The target is a cupin from the Rhizobium/Agrobacterium group.

Target sequence: MNTETIIFGPSDWVPNNPHLPVLLYRGLFADGGPTDFERRFAANGWTGIWANGVFDYQHYHSGAHEVLGIALGSATLLIGGPGGQAIAVAAGDCLVLPAGTGHQNLGCTSNFQVIGAYPKGQHADIQTSAASSETLTKISSVPLPHTDPVQGPSGFLIEKWR

Starting binder sequence: NSPQAQFAFQQELQERFEERLAAGDFPGITREEYLARLRALAEETLRTSGITVDRAFVREQVRKRKDFLWRKLLEAAAAQ

Predicted structure:
């Protein structure tokens, strides 16, 4: 398993989160599927677990941090808004997106599936336009999680989101 | 078929499924019966929610969630 961090400043209309990095975990499960991510996120206290894809338009969430476990297939995701980074992801990869982080599916395999979840008590909204000052305040006020969704109370997220 | 409508539909379908699961509306069904009821729930949600999305989007939501929601149903049945 390899880990990376990427900080995205504002990009055009997408605020991103200039204080918290996007976390990328590569090769978490060699033969993993949806149940591996579902069990891992639940065991680490992340909630609101869902299964779907990623929308093909750029969007962000102002009310929650989000974890995306790539359960099946592969995709190219544009993370961080129009001037962000096109990141290739495949089954076994996992991304943690801090609140405000733009994301968009640029193309994927027909079986592409993501398991998503949120820190306890946080709920995603959908934002497809520039952030007002109120929305920016909301993003900066989203509480830090107590656990890494992959590695638990002493994991990579806890180290990097100090 | 706006981003807001698509997001709202995803949430509404999940909420309605969870409500039916909590009410015991799926007891003892086969996977084939479950799939028929999931498709019916998705169509009912489209007709009754006031959310405007196209049928291709609705079919895709069923396809992407069917295995995940089946696992949730089995977990609930085991807890009874």
């Amino acid at each position: 398993m390899n880990t990376e961090t990427i900080i995205f400043g504002p990009s055009d209309w997408v605020p991103n989160n200039p204080h918290l990095p996007v976390l990328l975990y590569r090769g978490l499960f060699a033969d993993g599927g949806p149940t591996d991510f579902e069990r891992r996120f639940a065991a680490n206290g992340w909630t609101g677990i869902w299964a779907n894809g990623v929308f093909d338009y750029q969007h962000y969430h102002s009310g929650a941090h989000e974890v995306l476990g790539i359960a099946l297939g592969s995709a190219t995701l544009l993370i961080g808004g129009p001037g962000g980074q096109a990141i290739a992801v495949a089954a076994g990869d996992c991304l943690v997106l801090p609140a405000g982080t733009g994301h968009q599916n640029l193309g994927c395999t027909s079986n592409f599936q993501v398991i998503g979840a949120y820190p306890k008590g946080q709920h995603a909204d959908i934002q497809t336009s520039a952030a007002s000052s109120e929305t920016l305040t909301k993003i900066s006020s989203v509480p830090l999680p107590h656990t890494d969704p992959v590695q638990g109370p002493s994991g990579f997220l806890i180290e990097k989101w100090r | 078929n706006s981003p807001q409508a698509q997001f709202a539909f995803q949430q509404e379908l999940q909420e309605r499924f969870e409500e039916r699961l909590a009410a015991g509306d799926f007891p003892g069904i086969t996977r084939e019966e479950y799939l028929a009821r999931l498709r019916a729930l998705a169509e009912e949600t489209l007709r009754t929610s006031g959310i405007t999305v196209d049928r291709a989007f609705v079919r895709e939501q069923v396809r992407k969630r069917k295995d995940f929601l089946w696992r949730k149903l089995l977990e609930a049945a085991a807890a009874q």

Every structure and outcome described here is a computational prediction, and none comes from an assay.

Trial 1 makes the edit F68Q, and the result is a far poorer predicted binder than the starting design. In the binder's third helix, F68 lies against the target's E38, I49, W50 and A51, a largely nonpolar patch where a strand runs near a helix. Glutamine reaches only A51. The likely cost is the loss of a broad hydrophobic face, which a flexible amide cannot replace.

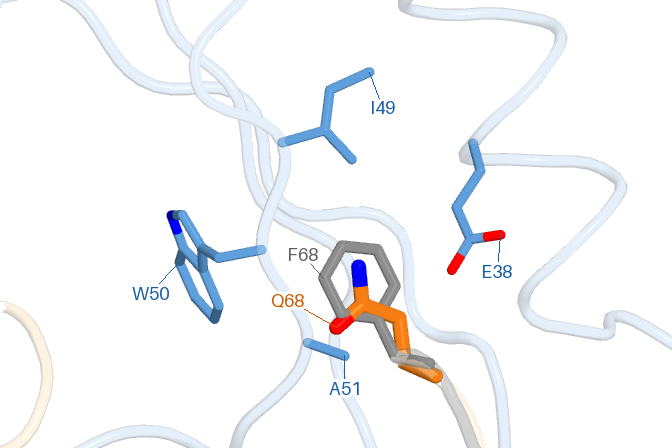
F68Q with target residues E38, I49, W50 and A51, showing the old side chain in gray, the new one in orange and the target's residues in blue. The close-ups each come from a single predicted structure, whose polar contacts are dashed; only those that persist from model to model count as bonds in the text.

In trial 2, E75R outperforms the starting design in silico. E75, farther along the third helix, has no stable contact with the target, whereas arginine forms a salt bridge with the target's E38. The binder's Q14 also picks up a hydrogen bond to the backbone of target I49. The edit both removes a negative charge near an acidic residue and supplies a positive one, and either could account for the gain. This design becomes the running best.

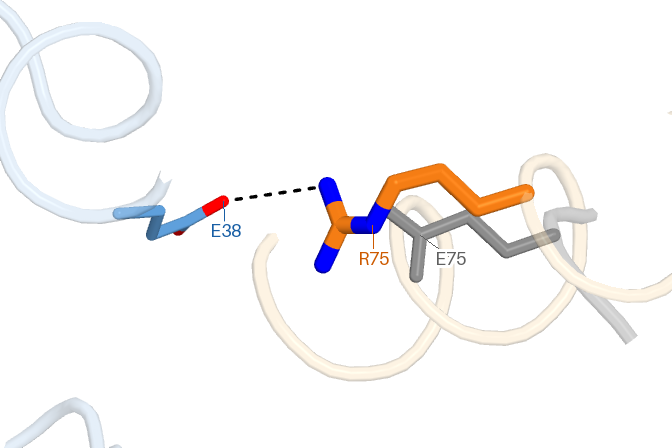
E75R beside the target's E38.

Trial 3 tries F7D, which is expected to hurt binding severely. From the binder's first helix, F7 packs against the target's F55 and the loop stretch A124, D125 and I126. With aspartate there, the binder can no longer be placed on the target with confidence, so there are no new contacts to read. Losing the ring while bringing a carboxylate toward nonpolar side chains and the acidic D125 is a plausible cause.

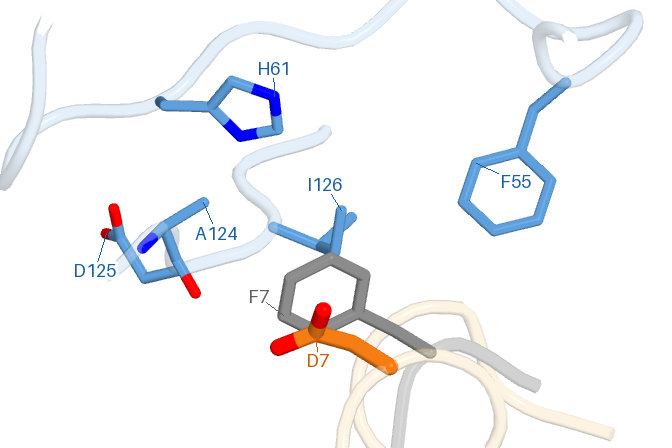
F7D with the target's F55, H61, A124, D125 and I126.

F68I, in trial 4, underperforms the running best in silico by a wide margin. Isoleucine still touches the target's E38, I49, W50 and A51, just as phenylalanine does. Elsewhere, the hydrogen bonds from binder Q14 to the target's I49 backbone and from the binder's K64 backbone to target Q113 disappear. Taken with F68Q, this suggests that the patch needs the size and flat shape of the ring, and that hydrophobicity alone is insufficient.

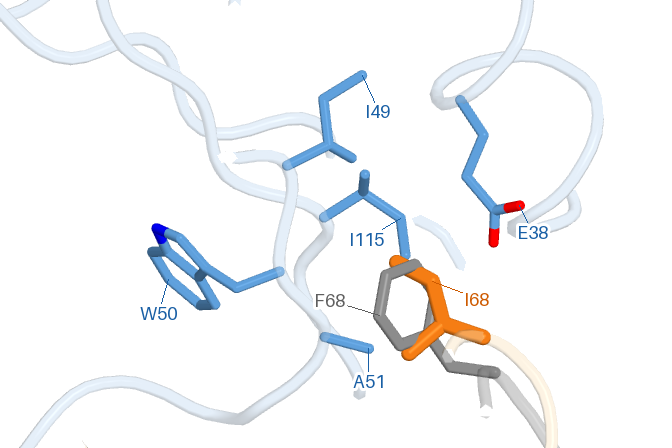
F68I with the target's E38, I49, W50, A51 and I115.

Trial 5 introduces P3F and gives a much poorer predicted binder. Near the start of the first helix, both proline and phenylalanine pack on the target's loop residues Y57 and T128. Binder Q4 gains a hydrogen bond to the backbone of target I126, but binder Q6 loses its bond to Y57 and binder Q14 its bond to I49. The bulkier ring may shift how the helix sits, and proline may also suit the helix's first turn, though the contacts alone do not explain so large a drop.

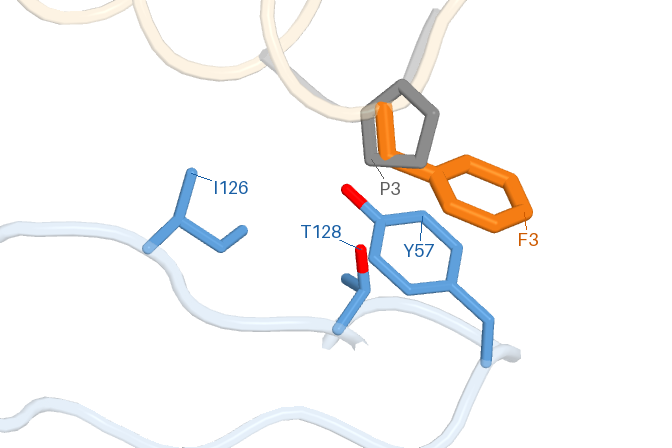
P3F with the target's Y57, I126 and T128.

The edit in trial 6, R65Q, is expected to help. Arginine and glutamine at this third-helix position both only graze the target's strand residues A51 and N52. The differences appear on the binder's first helix, where F7 now also reaches target H61, and Q10 packs against and hydrogen-bonds to target N52. The benefit therefore looks indirect, perhaps because a shorter, neutral side chain lets the binder settle more closely. The running best now carries E75R/R65Q.

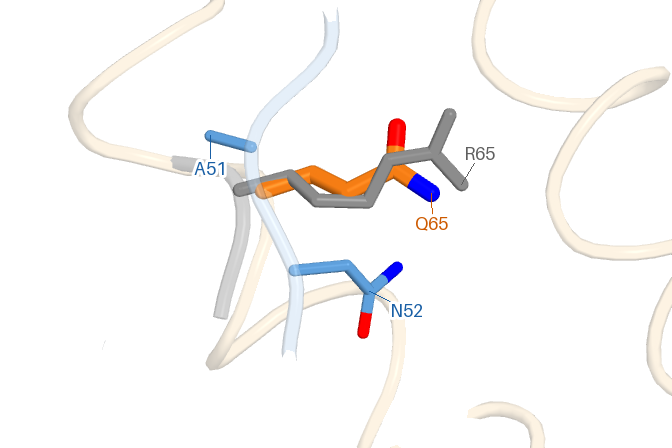
R65Q beside the target's A51 and N52.

With Q6A in trial 7, predicted binding is essentially unchanged. Q6, in the first helix, packs on the target's F55 and hydrogen-bonds to its Y57. Alanine keeps the packing, and Y57 finds another partner in the backbone of binder P3, although binder F57 loses touch with F55. The glutamine's hydrogen bond seems replaceable. The edit is not carried forward.

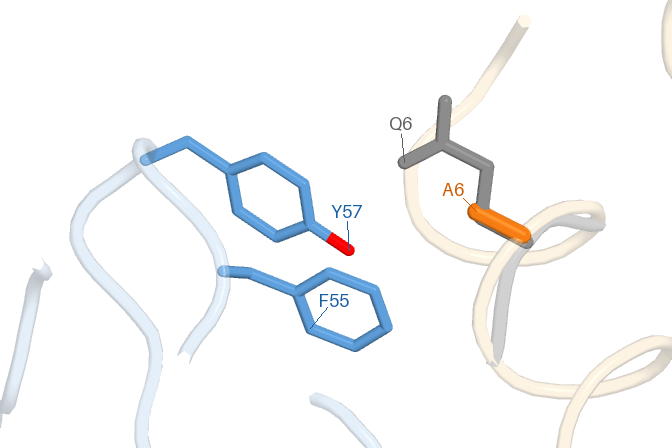
Q6A with the target's F55 and Y57.

Trial 8 tests F7Q, which underperforms the running best in silico. Glutamine still packs on the target's F55 and I126 and adds hydrogen bonds to the backbone of D125 and I126, but it gives up the ring's contacts with H61 and A124. Binder Q4 comes to rest on I126, while the bond between binder K64 and target Q113 is lost. The new hydrogen bonds apparently cannot make up for filling this site less completely.

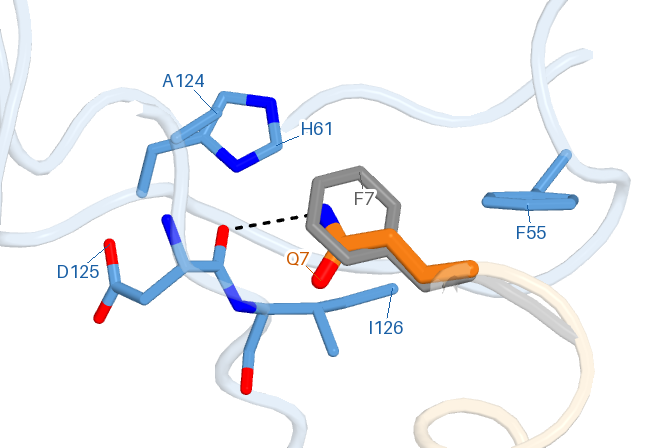
F7Q with the target's F55, H61, A124, D125 and I126.

R75Q, the edit in trial 9, performs about as well in silico as the running best. The salt bridge to the target's E38 gives way to a glancing contact at no evident cost. This puts trial 2 in a different light: its gain may owe more to removing the glutamate than to adding the salt bridge, especially as the binder's R71 already pairs with E38. The running best keeps R75.

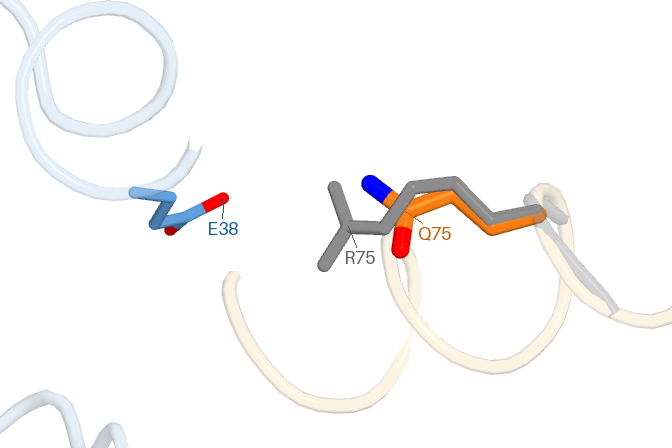
R75Q beside the target's E38.

In trial 10, Q6R is expected neither to help nor to hurt. Arginine keeps the packing on the target's F55 and trades the hydrogen bond to Y57 for a salt bridge with target D56, while the backbone of binder P3 again takes over the bond to Y57. Alanine, glutamine and arginine thus serve about equally, perhaps because all preserve the contact with F55 and leave Y57 with a partner. Q6 stays.

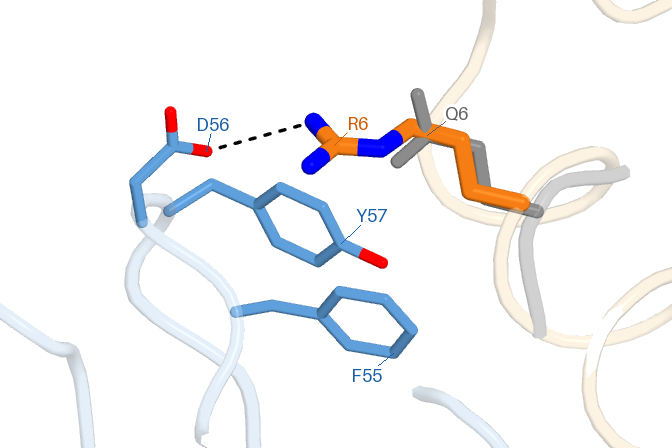
Q6R with the target's F55, D56 and Y57.

Trial 11 makes F7V, a poorer predicted binder than the running best. Valine is nonpolar and holds on to the target's F55 and I126, but no longer reaches H61, A124 or D125. Although binder Q4 gains packing on I126, the binder loses Q10's hydrogen bond to target N52, Q14's packing on target W50 and K64's bond to target Q113. As at position 68, a small branched side chain seems unable to stand in for a ring.

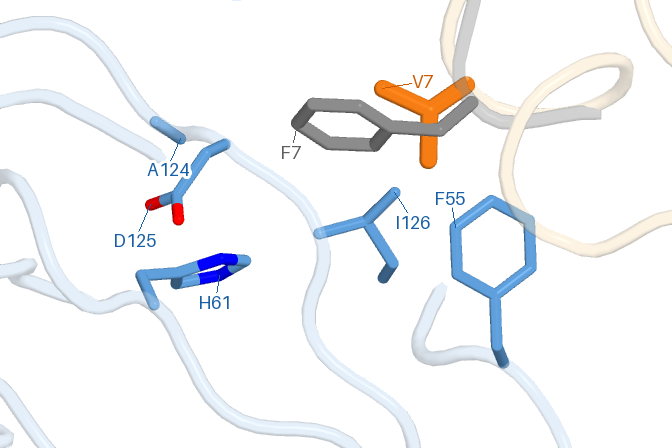
F7V with the target's F55, H61, A124, D125 and I126.

F57I follows in trial 12 and is expected to hurt. The binder's F57, in the third helix, packs on the target's F55, whereas isoleucine makes no lasting contact with the target. Binder Q6 also loses its hold on F55 and Y57, the latter bonding to the backbone of binder P3 instead, and K64 loses its bond to target Q113. F55 is thus uncovered by both binder helices at once, which may explain why this edit matters when Q6A, which retains packing from position 6, does not.

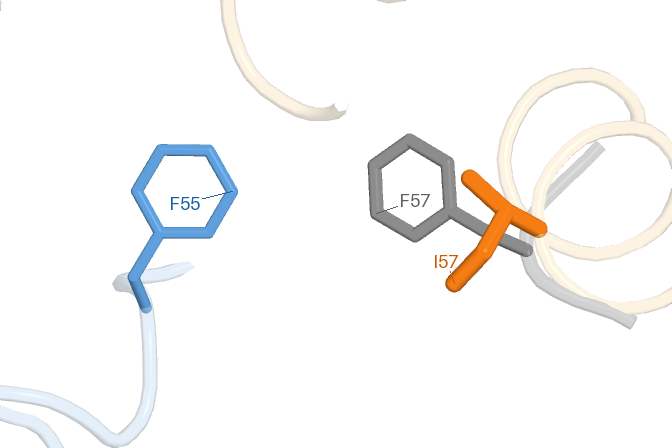
F57I beside the target's F55.

Trial 13, Q10R, leaves predicted binding about where it was. In the first helix, arginine gives up glutamine's hydrogen bond to the target's N52, but continues to pack there and also reaches target F55. Its long aliphatic stem may compensate for the lost bond, or the bond may simply contribute little. The running best retains Q10.

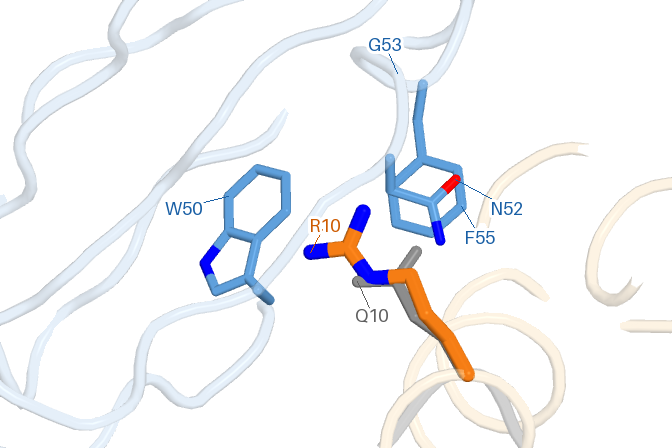
Q10R with the target's W50, N52, G53 and F55.

For R63Q in trial 14, the outcome in silico is again level with the running best. R63, in the third helix, only brushes the target's loop residue S110, and glutamine has no steady partner there, as befits a peripheral position. The bond from the binder's K64 backbone to target Q113 also vanishes, so its loss is unlikely to explain the earlier declines by itself. The edit is not kept.

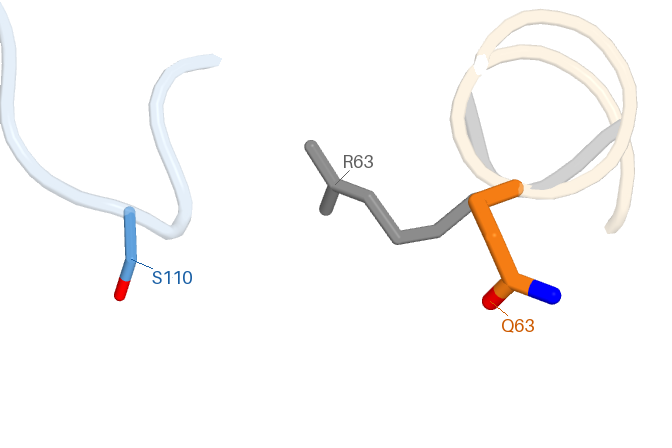
R63Q beside the target's S110.

In trial 15, F7S underperforms the running best in silico. Serine touches the target's F55 and I126 but leaves H61, A124 and D125 uncontacted, and binder K64 again loses its bond to target Q113. Since glutamine, valine and serine all fall short despite their different polarity, the common problem is probably the missing ring, with aspartate's charge adding a further penalty.

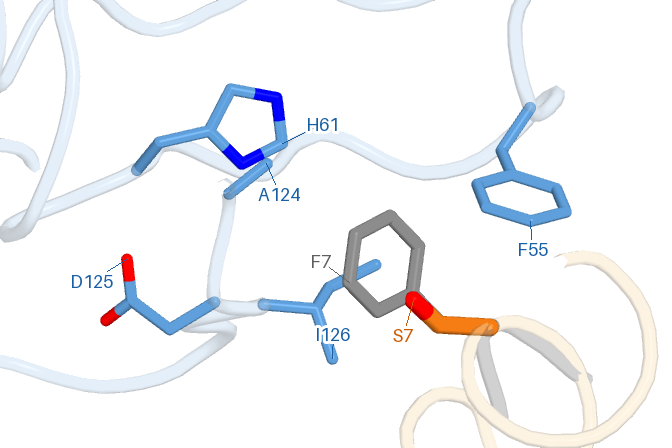
F7S with the target's F55, H61, A124, D125 and I126.

The overall best is the design from trial 6, carrying E75R/R65Q. It is a far better predicted binder than the starting design, and its interface is modelled with confidence.

Final binder sequence: NSPQAQFAFQQELQERFEERLAAGDFPGITREEYLARLRALAEETLRTSGITVDRAFVREQVRKQKDFLWRKLLRAAAAQ

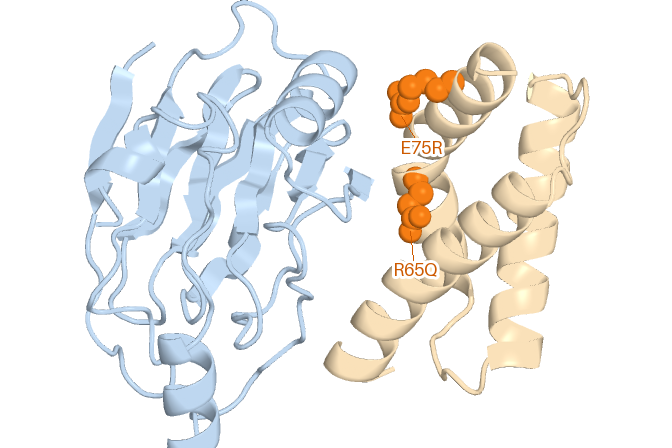
The whole final complex, with the target in pale blue, the binder in pale orange and the side chains changed by E75R/R65Q as orange spheres.

Against this target, the predictions favor a binder anchored by aromatic rings. Binder F7 spans the target's F55, H61 and the A124 to I126 loop, binder F68 covers E38, I49, W50 and A51, and binder F57 packs on F55. Phenylalanine outperforms every replacement tried at these positions in silico, including aliphatic ones. The predictions also favor proline over a bulky ring at binder position 3, against the target's Y57 and T128.

Around those anchors, they favor arginine or glutamine over glutamate at binder position 75, near the target's E38, and glutamine over arginine at position 65, beside A51 and N52. Binder positions 6, 10 and 63 tolerate the changes tried, and individual hydrogen bonds and salt bridges there or at position 75 appear to matter less than aromatic packing. The binder's Q4, Q14, Q61, K64 and R71 also contact the target, but their side-chain preferences are untested. What the predictions advise against is giving up any of the anchoring rings, adding a ring at position 3, or placing an acidic side chain near the target's E38 or D125.